The target was a type II toxin-antitoxin system HicA family toxin from the Patescibacteria group: MGTHCSERELIKKLKRLGFDGPESGGNHKLMNRDGKKVSLPHANGHHDIAVKLLFKILKEGGVTKEEWRGT

The starting antibody Fv, numbered sequentially along each chain: VH: EVQLQQSGAELVRAGSSVKMSCKASGYTGKYIGDNWVKQRPGQGLEWIGYIRPGSGNTKYNEKFKGKTTLTVDKSSSTAYMQLRSLTSEDSAVYFCARDGPYGYGRVMAYWGQGTTLTVSS VL: DIQMTQTTSSLSASLGDRVTISCRASQDVDDGLNWYQQKPDGTVSLLIYYASNLKSGVPSRFSGSGSGTDYSLTISNLEQEDIATYFCQQSWSRPYTFGGGTKLEIK

Here is the predicted structure of the unmutated complex.
Amino acid sequence: MGTHCSERELIKKLKRLGFDGPESGGNHKLMNRDGKKVSLPHANGHHDIAVKLLFKILKEGGVTKEEWRGT
Amino acid sequence: EVQLQQSGAELVRAGSSVKMSCKASGYTGKYIGDNWVKQRPGQGLEWIGYIRPGSGNTKYNEKFKGKTTLTVDKSSSTAYMQLRSLTSEDSAVYFCARDGPYGYGRVMAYWGQGTTLTVSS
Amino acid sequence: DIQMTQTTSSLSASLGDRVTISCRASQDVDDGLNWYQQKPDGTVSLLIYYASNLKSGVPSRFSGSGSGTDYSLTISNLEQEDIATYFCQQSWSRPYTFGGGTKLEIK
């Protein structure tokens, strides 16, 4: 993965990692795996998600760097 | 490789309930969930739902909500599906199918041999 | 729900042939497309996952291709054990849905 990740690619990889969703969660779309949630950034243009933000939200969702790279 | 052994054929009366099992053996590494799939004679396959082994959380195809209950017994490595209020429409072969490991989600990688259910009036 | 269509319900071919089975989704499934084989005795097994990835242990004469809404399973050098019904299945969106199947017979 380069310096950015598209929302669609993020959703695709999270599905492969076993997440349910995306589902509406008020202000944000959510993906859920065994109670761990990833809150997707505002989908205001389907643009890239910066790597720093990406890893922050993956950590909150319980996704290790190893899991992410292996997908 | 994991092997899934399903319980034997069932012949039951309409209106009753049935509970069938899917026991895993062999390799027991981490996996995302166990799926259940219905196949009526001469017809295609329908996804019923799945259950996560750790949390017990389920997701159901809306068509089967109210008809089915999925459970798992971690100590025996066995998943169960209960069907209630049986009608002739429930006569089918039912498969359990296990998802791949993390990174291979939403892929029914391993299948049981199927359980034939016949519902008599 | 995403509808999966396999327009060919039955297909007859000779040993050694190359056959292609088509599958169309009613909307983009973004490579969330798997192929399964059901043998005459009823057993089901995974062949191809995520459109084009061959499951370990599956013979290399099987291959998958396509993207978006249009996908194909190709069997080269057809063998007797390939007599089966082949199903595509999308796993992009729940409920997961299957094509109607393509029954392959050897002449």

All structures and binding outcomes described here were predicted by computation, and none was measured in an assay.

## Mutant 1: VH 103 and 104

With glutamine in place of VH Gly103 and aspartate in place of VH Tyr104, the modelled interface deteriorated sharply. Both original CDR-H3 residues had formed backbone-to-backbone hydrogen bonds with target Arg16. The mutant could not be placed reliably on the target, so neither its contacts nor the role of each change could be established.

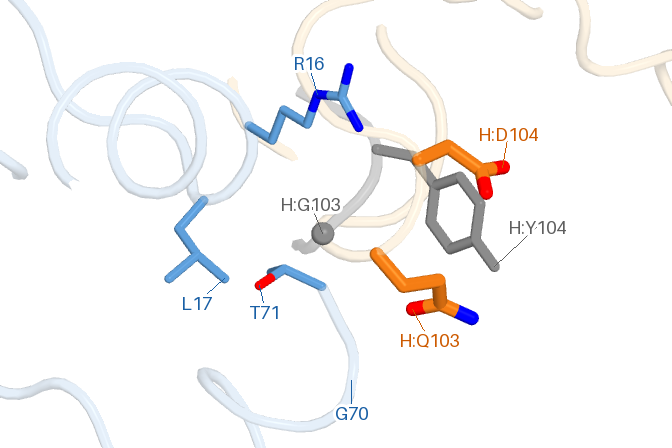
VH Gln103 and Asp104 overlaid on the parent's pose near target Arg16, Leu17, Gly70 and Thr71, with old side chains gray, new ones orange and target residues blue. These views use one predicted model apiece and draw its polar contacts as dashes; the discussion ignores those that don't recur across predictions.

## Mutant 2: VL 32

Phenylalanine in place of VL Gly32 improved the modelled interface, and this mutant became the parent. The glycine in CDR-L1 had made no consistent contact, whereas the ring lay against Lys12, Lys15 and Arg16 on a target helix. These residues have long hydrocarbon stems beneath their charged tips. Covering them probably outweighed the loss of the salt bridge between VL Asp31 and target Lys12.

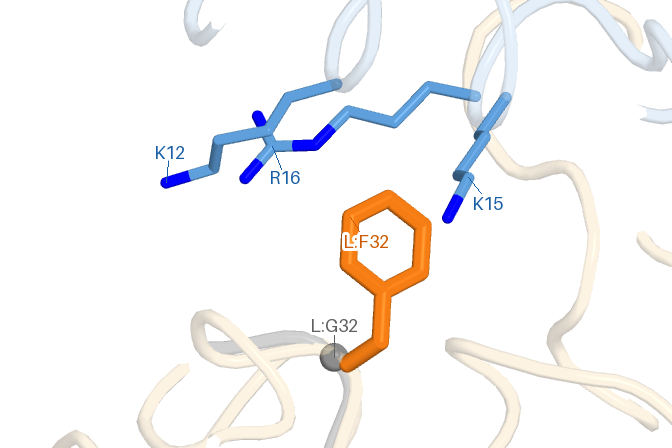
Phenylalanine in place of VL Gly32, with target Lys12, Lys15 and Arg16.

## Mutant 3: VH 105 and 106

The modelled interface deteriorated with alanine in place of VH Gly105 and glutamine in place of VH Arg106. Alanine rested against target Arg16, but the backbone bonds to that residue from VH positions 104 and 105 disappeared. Glutamine preserved arginine's hydrogen bond to the target Phe19 backbone while giving up its packing on target Lys15. Either change could have been responsible.

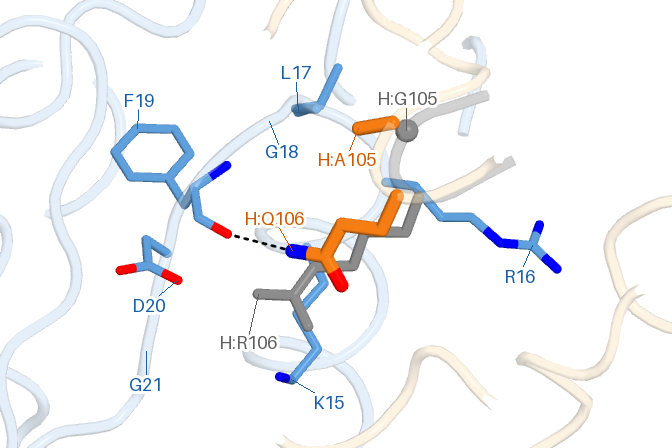
VH Ala105 and Gln106, with the target stretch from Lys15 to Gly21.

## Mutant 4: VH 52 and VL 30

Tyrosine in place of VH Arg52 and glutamine in place of VL Asp30 left the modelled interface about the same, and the parent was kept. In CDR-H2, tyrosine lay against target Asp34, abandoning arginine's salt bridge to Asp20 and hydrogen bond to the Gly18 backbone. Glutamine hydrogen-bonded to target Arg8 where aspartate had formed a salt bridge. VH Arg106 gained a salt bridge to target Asp20, perhaps offsetting the losses.

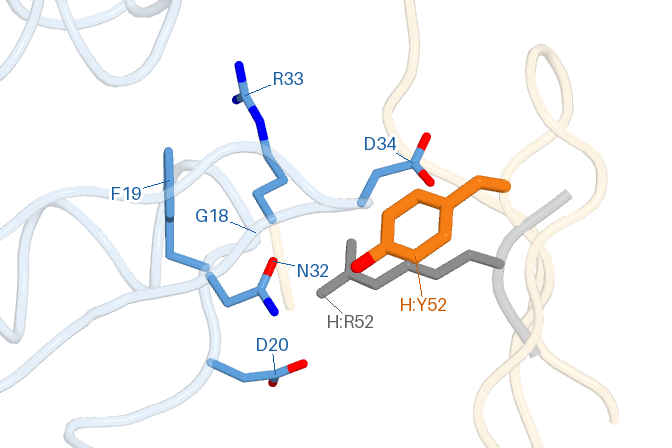
Tyrosine in place of VH Arg52, with target Gly18 to Asp20 and Asn32 to Asp34.

## Mutant 5: VH 106

Aspartate in place of VH Arg106 caused a large deterioration in the modelled interface. Arginine had sat near the positive charge of target Lys15, so an acid might have seemed a natural fit. Yet aspartate only grazed target Lys15 and Arg16 and lost the bond to Phe19, while VH Gly103 and Tyr104 lost their backbone bonds. Arginine's reach and packing apparently mattered more than the repulsion.

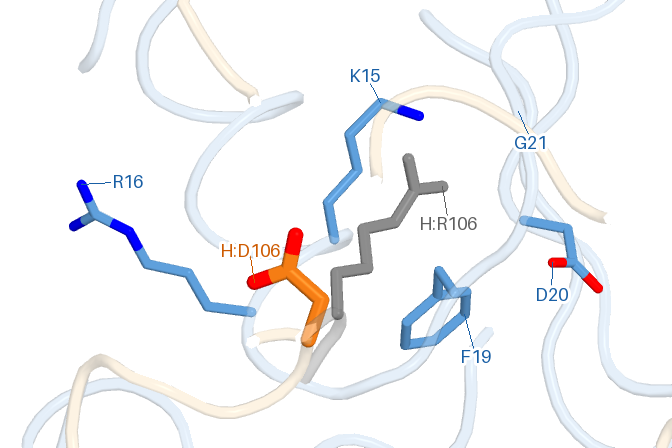
Aspartate in place of VH Arg106, with target Lys15, Arg16 and Phe19 to Gly21.

## Mutant 6: VH 106

With lysine in place of VH Arg106, the modelled interface deteriorated. Lysine kept the charge but found no lasting contact. Also lost were the VH Arg52 salt bridge to target Asp20 and the VH Tyr104 backbone bond. Positive charge alone therefore seemed insufficient, pointing to a role for arginine's flat, hydrogen-bonding guanidinium group.

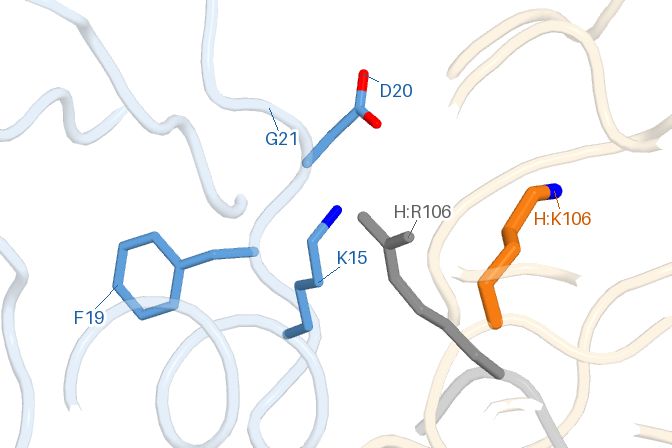
Lysine in place of VH Arg106, with target Lys15 and Phe19 to Gly21.

## Mutant 7: VH 102 and VL 30

Proline in place of VH Tyr102, together with tyrosine in place of VL Asp30, improved the modelled interface, giving a new parent. Tyr102 had only brushed the target, whereas proline settled against its hydrophobic Leu17. Tyr30 replaced the salt bridge to target Arg8 with a hydrogen bond and packing, and stayed against Lys12. A closer fit at either site could have explained the gain.

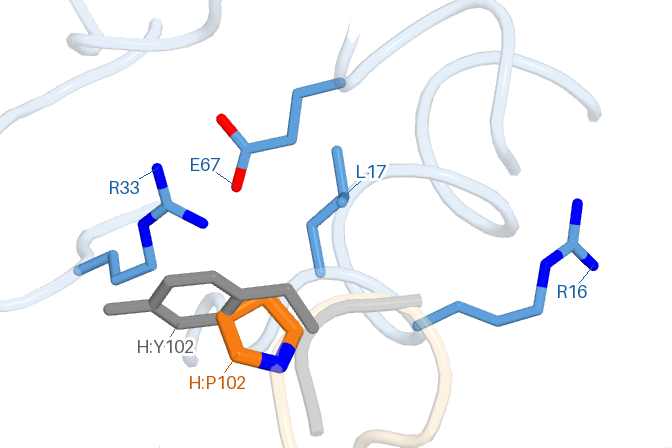
Proline in place of VH Tyr102, with target Arg16, Leu17, Arg33 and Glu67.

## Mutant 8: VL 30

Asparagine in place of VL Tyr30 made little difference to the modelled interface, and tyrosine was retained. Asparagine no longer packed against target Arg8, but still hydrogen-bonded to it and touched Lys12. An aromatic ring thus appeared dispensable here.

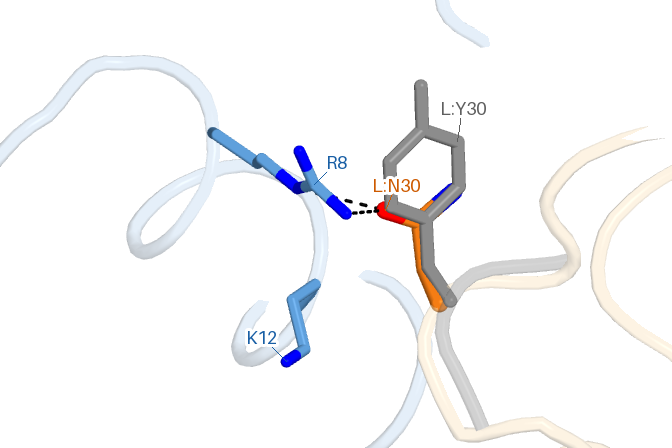
Asparagine in place of VL Tyr30, with target Arg8 and Lys12.

## Mutant 9: VH 55 and 103

Given threonine in place of VH Ser55 and leucine in place of VH Gly103, the modelled interface deteriorated. Threonine met target Asp34 more fully than serine had, and the backbone bond from VH position 103 moved from target Arg16 to Gly70. VH Tyr50 and Arg52 lost their hydrogen bonds to target Asp20 and Gly18, respectively. This suggested that VH had shifted, though neither change was tested alone.

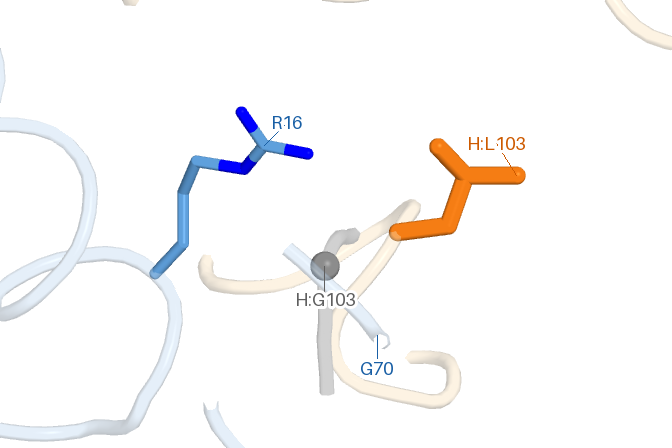
Leucine in place of VH Gly103, with target Arg16 and Gly70 and the parent overlaid on the new pose.

## Mutant 10: VH 103 and 108

Proline in place of VH Gly103 and leucine in place of VH Met108 made the modelled interface deteriorate. Neither new residue held a contact, although methionine had held none either. VH positions 103 to 105 all lost their backbone bonds to target Arg16, and VH Pro102 left target Leu17. Proline restricts the backbone and lacks an amide hydrogen, making it a plausible cause, but leucine may have acted indirectly.

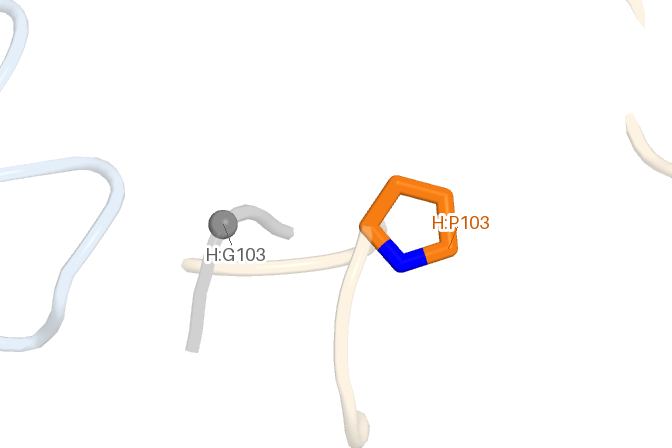
Proline in place of VH Gly103, with the parent overlaid on the new pose and no target residue near enough to draw.

## Mutant 11: VH 50 and 105

With serine in place of VH Tyr50 and aspartate in place of VH Gly105, the modelled interface deteriorated greatly. Serine, probably too short, lost tyrosine's hydrogen bond to target Asp20. Aspartate kept the backbone bond to target Arg16 and pressed against Arg16 and Gly18. Meanwhile, VH Arg52 and Lys59 lost their respective salt bridges to target Asp20 and Glu23. Disruption of this polar network, by either change or both, likely contributed.

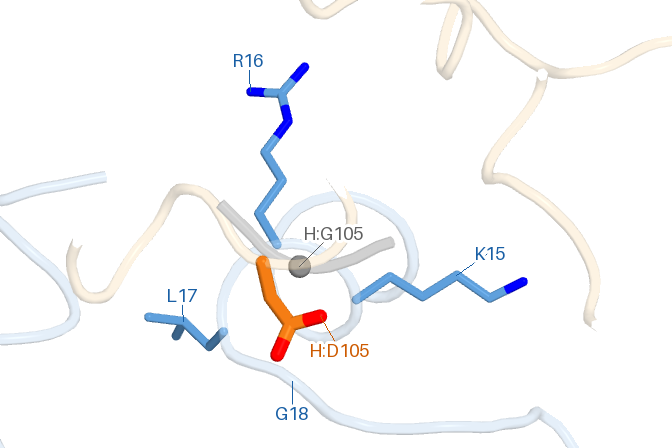
Aspartate in place of VH Gly105, with target Lys15 to Gly18.

## Mutant 12: VH 32

Valine in place of VH Ile32 left the modelled interface essentially unchanged, so the parent stayed. Both branched side chains rested on target Gly18, suggesting that isoleucine's extra carbon added little at this CDR-H1 position.

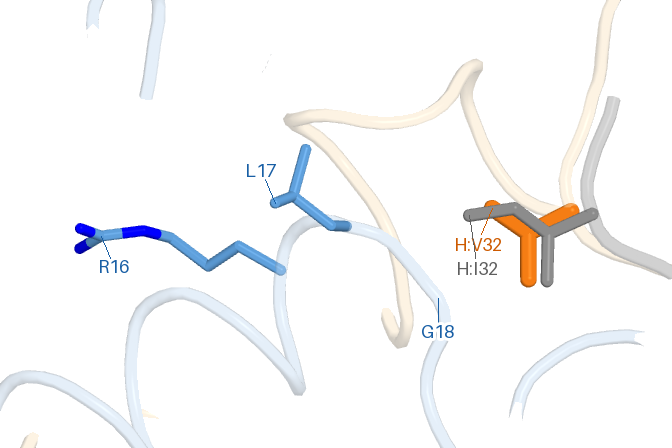
Valine in place of VH Ile32, with target Arg16, Leu17 and Gly18.

## Mutant 13: VL 30 and 32

Serine in place of VL Tyr30 and tyrosine in place of VL Phe32 brought a steep deterioration in the modelled interface. Serine kept the same contacts as the tolerated asparagine of mutant 8. Tyr32 gained hydrogen bonds to the target backbone at Lys12 and Arg16 but stopped packing against Arg16, and VH Pro102 came away from target Leu17. The added hydroxyl may have repositioned the ring, although a cost from serine could not be excluded.

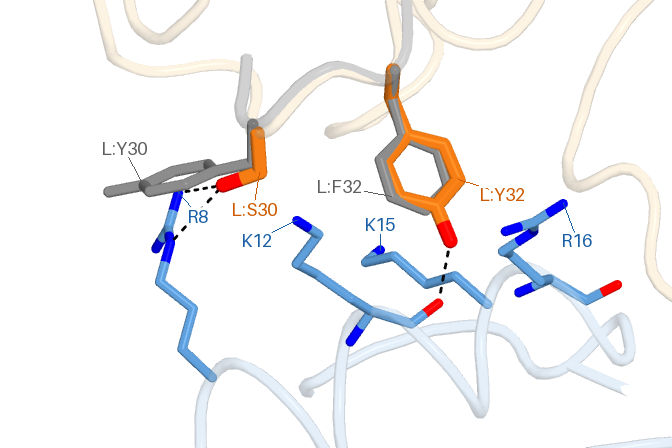
VL Ser30 and Tyr32, with target Arg8, Lys12, Lys15 and Arg16.

## Mutant 14: VH 55 and 105

Proline in place of VH Ser55 was paired with aspartate in place of VH Gly105, and the modelled interface deteriorated. Proline lay against target Asp34, while aspartate kept glycine's backbone bond and added contact with target Leu17 and Gly18. VH Arg52, however, left target Gly18 and Asp20 for Asp34, close to the like charge of Arg33. The new contacts apparently did not repay that move.

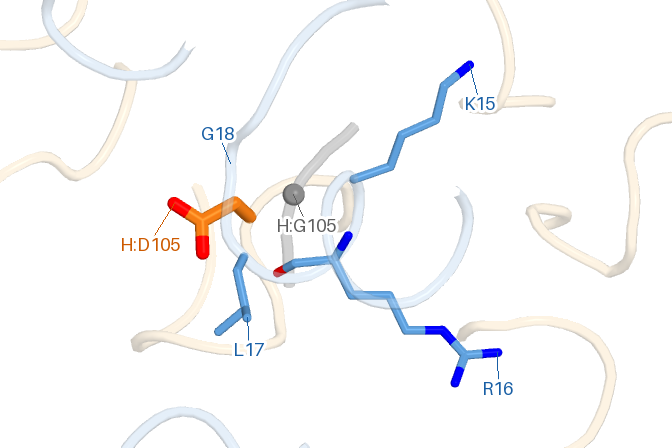
VH Asp105 in place of glycine, beside target Lys15 to Gly18.

## Mutant 15: VH 55 and 105

With lysine in place of VH Ser55 and glutamine in place of VH Gly105, the modelled interface deteriorated. Lysine found no stable partner. Glutamine kept the backbone bond and reached target Leu17 and Gly18, but VH Ile32 lost its contact with Gly18, and VH Tyr50 and Arg52 lost their bonds to target Asp20. A side chain at VH position 105 may have crowded this region, although that position was never changed alone.

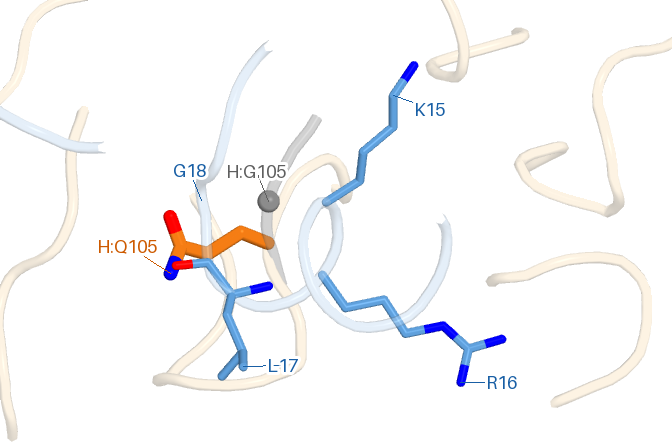
Glutamine in place of VH Gly105, with target Lys15 to Gly18.

## What the predictions favored

The best design overall was mutant 7, carrying VH Pro102, VL Tyr30 and VL Phe32: VH: EVQLQQSGAELVRAGSSVKMSCKASGYTGKYIGDNWVKQRPGQGLEWIGYIRPGSGNTKYNEKFKGKTTLTVDKSSSTAYMQLRSLTSEDSAVYFCARDGPPGYGRVMAYWGQGTTLTVSS VL: DIQMTQTTSSLSASLGDRVTISCRASQDVYDFLNWYQQKPDGTVSLLIYYASNLKSGVPSRFSGSGSGTDYSLTISNLEQEDIATYFCQQSWSRPYTFGGGTKLEIK

Its modelled interface was greatly improved over the start and was predicted with moderate confidence.

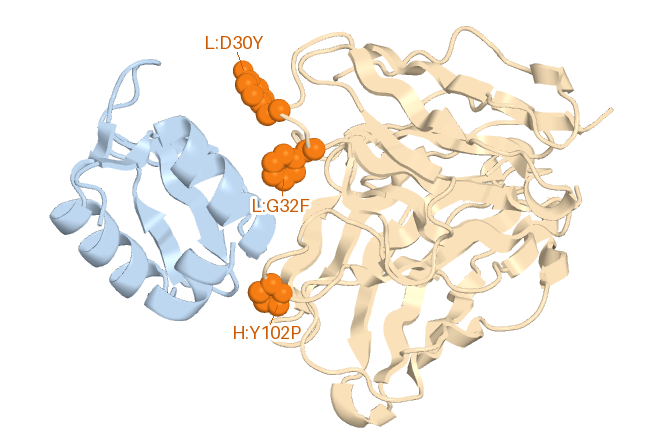
The whole final complex, with the target pale blue, the binder pale orange and side chains that differ from the start as orange spheres.

Along the target helix bearing Arg8, Lys12, Lys15 and Arg16, the predictions favored packing over simple charge matching. VL Phe32, the only gain traced to a single change, covered this surface alongside VL Tyr50 and Trp92. VL position 30 accepted tyrosine or asparagine as a hydrogen-bonding partner for target Arg8.

In CDR-H3, they favored backbone bonds from VH positions 103 to 105 to target Arg16, with glycine at 103 and 105. On either side, VH Pro102 met target Leu17, and VH Arg106 reached the target Phe19 backbone. Isoleucine or valine suited VH position 32, against target Gly18. The acidic target residues Asp20 and Glu23 were served by long polar or basic side chains: VH Tyr50, Arg52 and Lys59, and VL Arg94. Of these, Arg52 proved replaceable in one paired change.

The predictions argued against replacing VH Arg106. On the weaker evidence of paired changes, they also favored avoiding side chains at VH positions 103 and 105, a short residue at VH position 50, and a hydroxyl on VL Phe32.